The binder covers a two-part surface on a META domain-containing protein from Mangrovibacterium: a largely hydrophobic helix near the N-terminus, and a patch of strands and loops where nonpolar side chains lie among charged ones. It is a 75-residue minibinder built from a helix and several strands.

Target sequence: MKNRITKRFKLIIFLVAMLVSASCQKTEGPTEQIFQSWEVTGFVSIESITYAKSDDTPIILTLDAGNTYSLQLNTNSCGGDLLKISGLSIQFDRPTCTEACCDSPFAERVVELLPSVSMYKVEDNTLRLSITDWGFIECELVEN

Starting binder: SILEEIAREVLKQNGFTVTSADVNPRRAKLEAKLNDEITVTITVFEARGIYYAFIGVQRGDEVKTLLTEIDVEEQ

All structures and binding effects described here are computed, not measured. Each round mutates the template, meaning the best binder so far, and residues belong to the binder unless assigned to the target.

## Round 1: Thr19→Val/Arg48→Asn/Leu67→Phe

Thr19 in strand 1 has no regular partner, Arg48 in a loop forms a salt bridge with target Glu138, and Leu67 in strand 5 rests on target Phe136. The predicted consequence of mutating all three is roughly preserved binding, and the template stays. Val19 and Asn48 make no lasting contact, while Phe67 adds target Ser130. A gain in packing may offset the lost salt bridge.

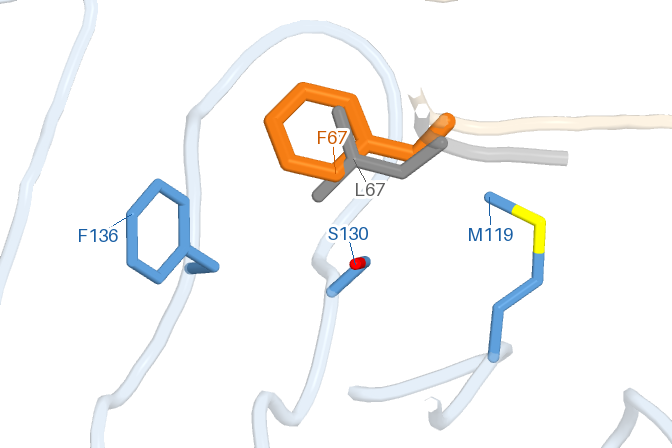
Leu67→Phe near target Met119, Ser130 and Phe136, with the old side chain gray, the new one orange and target residues blue. Throughout, dashed lines are the polar contacts of just the one model drawn; the discussion ignores those that don't recur across predictions.

## Round 2: Leu67→Phe

Leu67, lying against target Phe136, now changes alone. The result is likely a better binder and becomes the template. Phe67 keeps target Phe136 and reaches target Met119, Arg128 and Ser130, probably because a broad ring covers these strands more fully than leucine. The other mutations of round 1 apparently cancel this benefit.

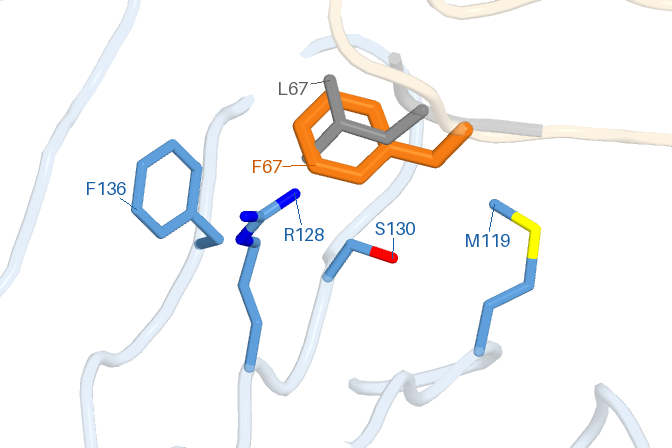
Leu67→Phe with target Met119, Arg128, Ser130 and Phe136.

## Round 3: Phe67→Val/Asp71→Leu/Glu74→Met

Phe67 covers the patch around target Phe136. In the terminal loop, Asp71 grazes target Arg8 and Phe9, and Glu74 has no steady partner. With these mutations, the modelled hold is far looser. No reliable bound arrangement emerges. Valine may be too short to replace the ring, though the loop mutations could also contribute.

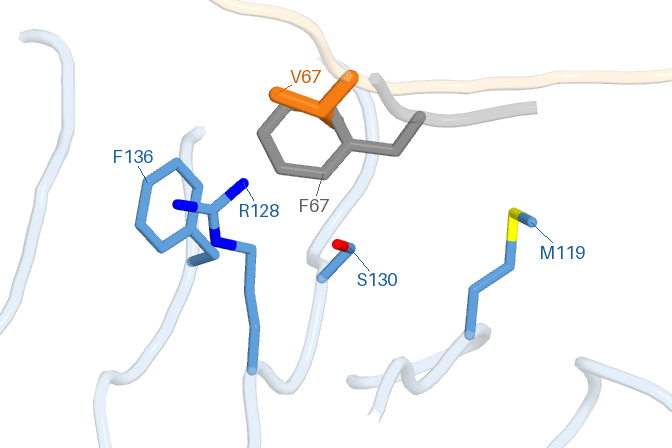
Phe67→Val with target Met119, Arg128, Ser130 and Phe136.

## Round 4: Ala53→Ser/Phe54→Leu/Phe67→Lys

In strand 4, Ala53 makes no lasting contact, while Phe54 lies against target Met119, Ile131, Thr132, Asp133 and Gly135. Phe67 covers the adjoining patch. In predicted binding, this set is a large step backward. The binder cannot be placed with confidence. Removing both rings plausibly strips away central packing, but the individual effects are inseparable.

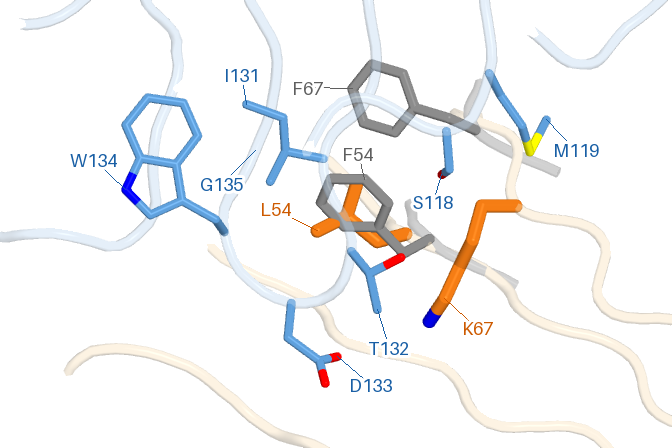
Phe54→Leu/Phe67→Lys near target Met119 and Ile131 through Gly135.

## Round 5: Arg48→Glu

Arg48 pairs with target Glu138. The computed consequence of reversing its charge is weakened binding. Glu48 finds no partner, and Phe67 loses touch with target Arg128. The likely cause is loss of the salt bridge, perhaps with repulsion between carboxylates, which also fits the cancelled gain in round 1.

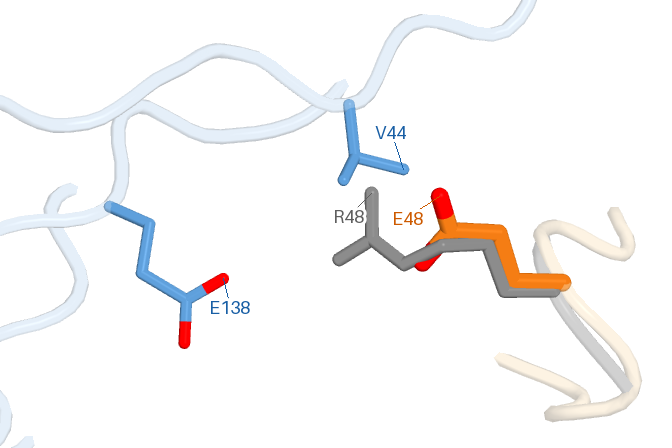
Arg48→Glu with target Val44 and Glu138.

## Round 6: Glu9→Ala

Glu9, in the helix, has no persistent target contact in this template. The alanine variant is likely on par with it and is not kept. Ala9 also lacks a partner, but the binder shifts: Leu66 gains target Leu19 while Val10 leaves target Phe9, changes that may balance.

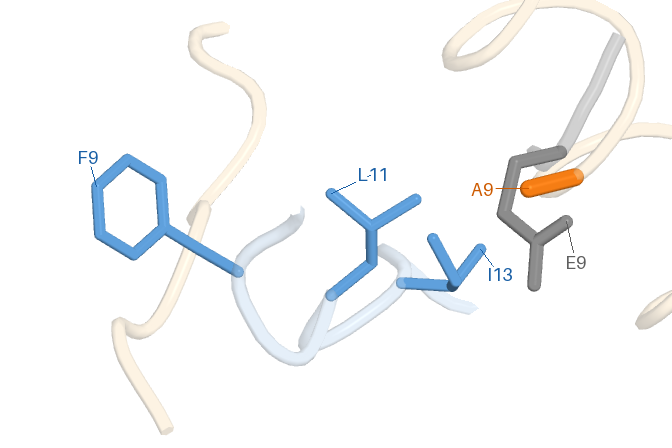
Glu9→Ala with target Phe9, Leu11 and Ile13.

## Round 7: Ile6→Leu/Arg27→Trp/Thr68→Met

Ile6 in the helix brushes target Lys7, Arg27 in strand 2 meets target Ile46, and Thr68 in strand 5 meets target Leu11. After mutation, the predicted hold is much looser. Leu6 now touches target Phe9, Met68 moves to target Ile13, and Trp27 keeps target Ile46 while Arg26 loses it. The bulkier side chains may disturb the fit, though none can be singled out.

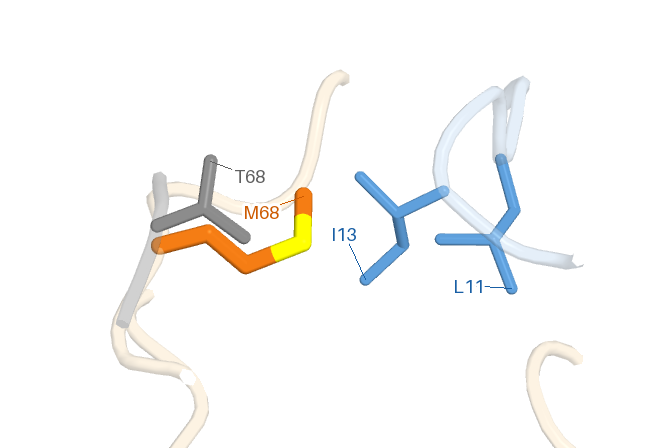
Thr68→Met with target Leu11 and Ile13.

## Round 8: Phe45→Trp

Phe45 in strand 3 leans on target Ile46. In computed binding, tryptophan is an improvement, and it joins Phe67 in the template. Trp45 retains target Ile46 and extends over target Val44, Ser45, Gly135 and Phe136. The larger indole seems to span neighbouring strands that the phenyl ring leaves uncovered.

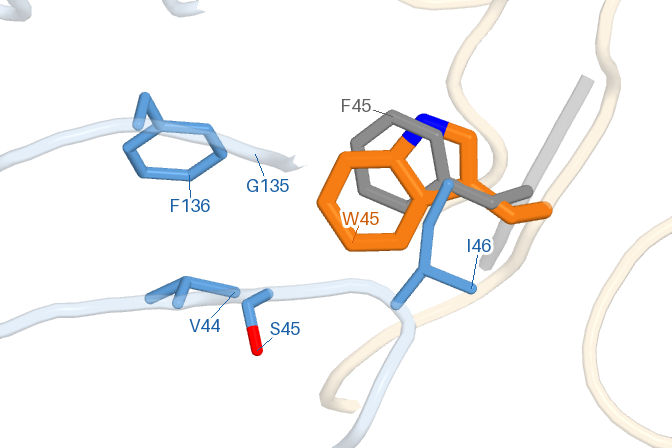
Phe45→Trp with target Val44, Ser45, Ile46, Gly135 and Phe136.

## Round 9: Arg26→Met/Phe54→Met/Glu69→Met

Loop residue Arg26 lies along target Ile46 and Glu47, hydrogen bonding to the backbone of the former. Phe54 sits against the target's Ile131–Gly135 turn, and Glu69 in strand 5 pairs with target Arg128. The expected consequence of three methionines is greatly weakened binding. No dependable complex results, perhaps because methionine supplies neither the charges nor the flat ring.

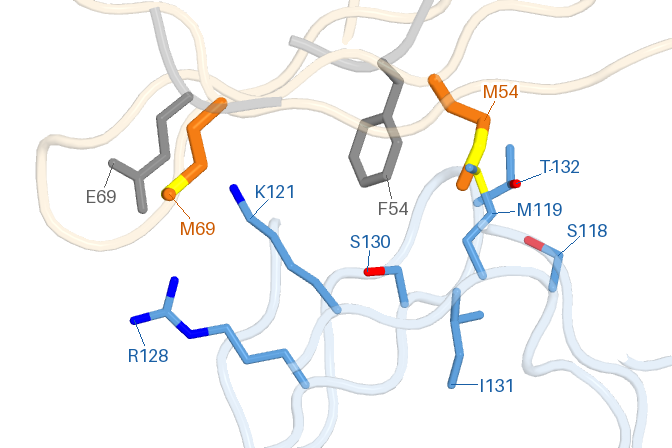
Phe54→Met/Glu69→Met near target Met119, Arg128, Ile131 and Thr132.

## Round 10: Gln13→His/Lys29→Phe/Asp71→Ser

Gln13 in the helix rests on target Phe9, Lys29 in strand 2 forms a salt bridge with target Asp133, and Asp71 skims target Arg8 and Phe9. The variant is likely a far poorer binder. Its placement is uncertain, and the loss of lysine's charge is only one possible cause.

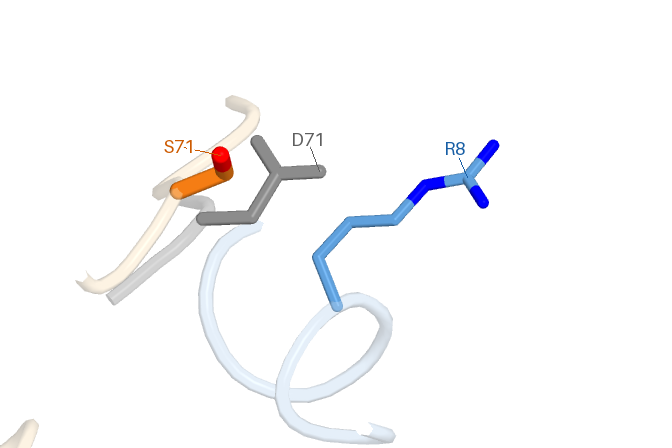
Asp71→Ser near target Arg8, with the variant overlaid on the template's pose.

## Round 11: Ile70→Ala

Ile70, in the terminal loop, contacts target Phe9. Shortening it makes the modelled hold far looser. No convincing bound position remains. Lost hydrophobic bulk may matter either against the target or in supporting the binder's own shape.

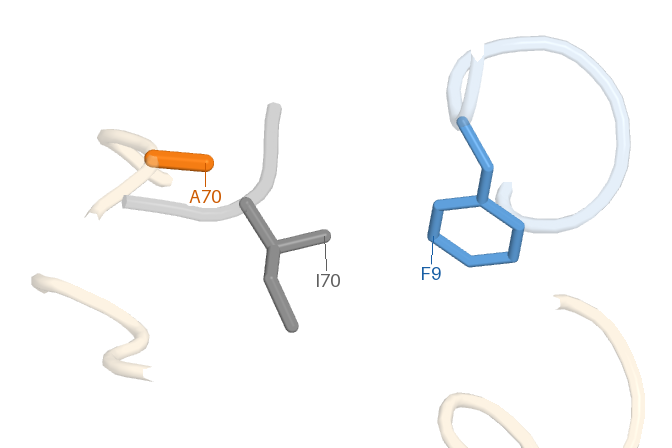
Ile70→Ala near target Phe9, with the variant overlaid on the template's pose.

## Round 12: Asn14→Ala/Tyr52→Asn/Phe54→Met

Asn14 in the helix touches target Ile12 and Ile13, hydrogen bonding to the latter's backbone. In strand 4, Tyr52 meets target Phe136 and Phe54 meets the target's turn. For predicted binding, the combination is a major setback. The complex is poorly defined, plausibly from lost aromatic packing, although the missing hydrogen bond may contribute.

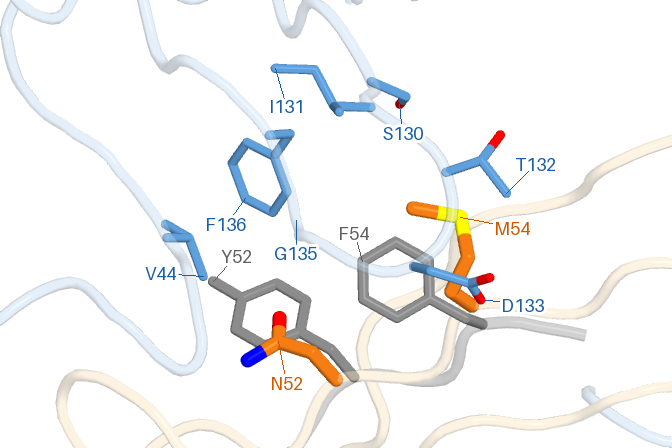
Tyr52→Asn/Phe54→Met near target Ile131, Asp133, Gly135 and Phe136.

## Round 13: Glu62→Asp

Glu62 in strand 5 has no regular target partner. The predicted consequence of shortening it is essentially preserved binding, and the template stays. Asp62 is equally unengaged. Leu66 leaves target Leu15 and Ile70 leaves target Phe9 without evident cost, so that contact alone seems not to explain round 11.

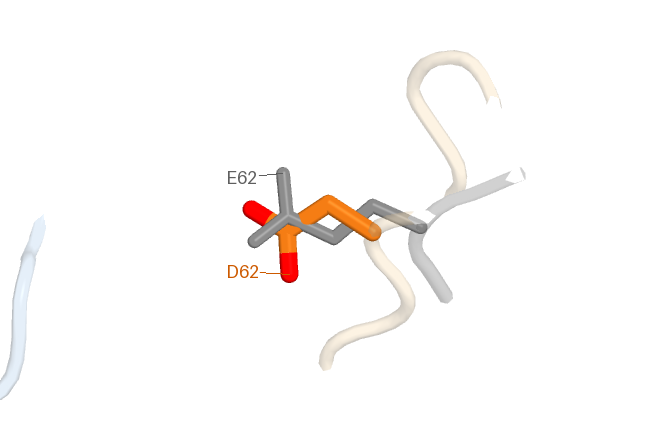
Glu62→Asp, with no target residue close enough to draw.

## Round 14: Val63→Lys/Thr65→Gln/Asp71→Glu

In strand 5, Val63 has no lasting contact and Thr65 only brushes target Met119, while Asp71 grazes target Arg8 and Phe9. The variant is likely a better binder, and all three mutations enter the template. Gln65 hydrogen bonds to target Ser118 and Thr132, Lys63 stays free, and Glu71 just reaches target Arg8. Arg26 gains a salt bridge with target Glu47, while Ile6 and Ile70 leave target Phe9. Glutamine's longer polar reach is a plausible explanation, but it is not tested alone.

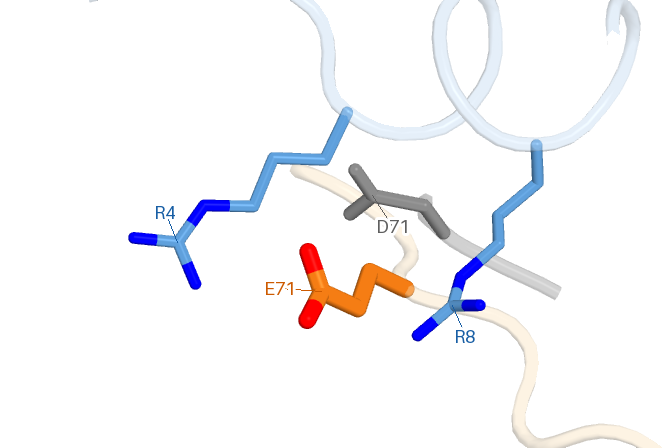
Asp71→Glu with target Arg4 and Arg8.

## Round 15: Ala47→Gly/Phe54→Leu/Arg59→Lys

Ala47 in strand 3 lightly touches target Val44, Phe54 covers the target's turn, and Arg59 in strand 4 has no steady partner here. With these mutations, the computed hold is much looser. No trustworthy arrangement is found. Losing the ring is again a suspect, though glycine could also destabilize its strand.

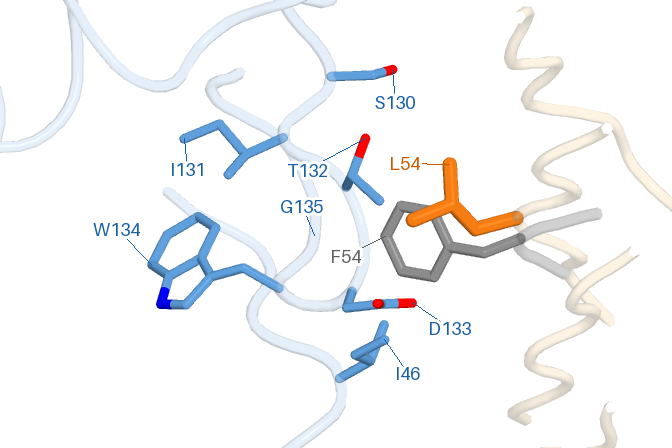
Phe54→Leu near target Ile46 and Ser130 through Gly135.

## Round 16: Phe54→Tyr

Phe54, against target Ile131, Thr132, Asp133 and Gly135, gains only a hydroxyl. In predicted binding, this is a large step backward. Tyr54 keeps those partners, adds target Ile46 and Met119, and hydrogen bonds to the backbone of target Ile131 and Gly135. Ile6 and Ile70 regain target Phe9, and Val72 meets target Lys7. However, Arg26 loses its salt bridge and Phe67 leaves target Arg128.

The contacts do not readily explain so large a loss. Burying the hydroxyl may cost more than its hydrogen bonds repay, or it may unseat neighbouring interactions.

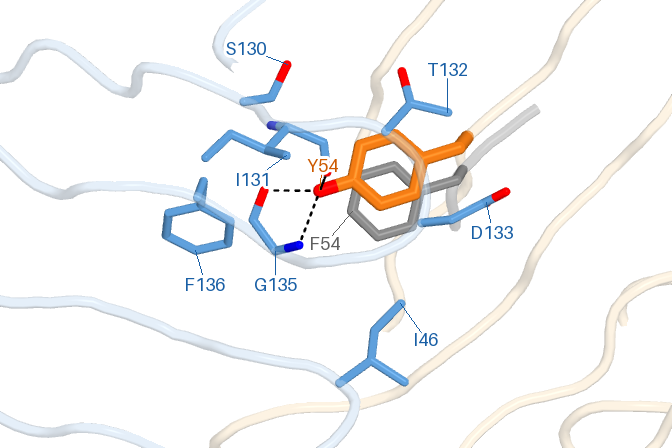
Phe54→Tyr near target Ile46, Ile131, Thr132, Asp133 and Gly135.

## The resulting design

The best design is that of round 14. It carries Phe45→Trp/Val63→Lys/Thr65→Gln/Leu67→Phe/Asp71→Glu and is predicted to bind far better than the start.

Final binder: SILEEIAREVLKQNGFTVTSADVNPRRAKLEAKLNDEITVTITVWEARGIYYAFIGVQRGDEKKQLFTEIEVEEQ

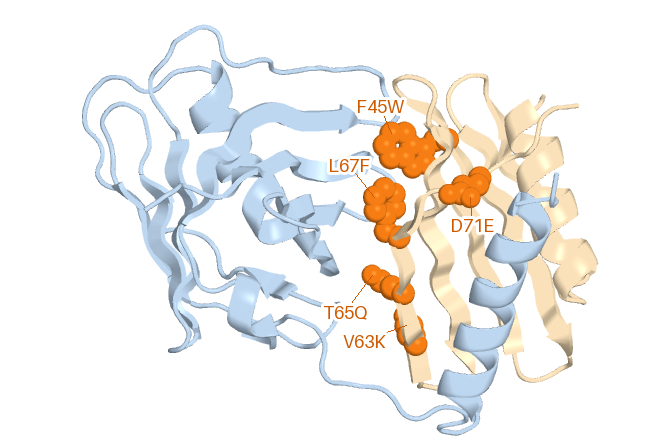
The final complex, with the target pale blue, the binder pale orange and side chains that differ from the start as orange spheres.

The predictions favor an aromatic core over the target's strands and turn. Trp45 and Phe67, each beneficial as a single mutation, join Tyr52 around target Phe136, while Phe54 lies against target Ile131–Gly135. Around this core they favor complementary polar groups, most clearly Arg48 opposite target Glu138. Arg26, Lys29 and Glu69 pair with target Glu47, Asp133 and Arg128 respectively, and Thr43 and Gln65 add hydrogen bonds, although their separate contributions are untested. Val10, Ile55 and Val57 supply aliphatic cover for the target's helix.

The predictions disfavor an acid at position 48, alanine at 70 and tyrosine at 54, as well as every tested combination that removes the ring from 54 or 67. What they favor for this target is broad rings at 45 and 67, a plain phenyl ring at 54, and matched charges at the rim.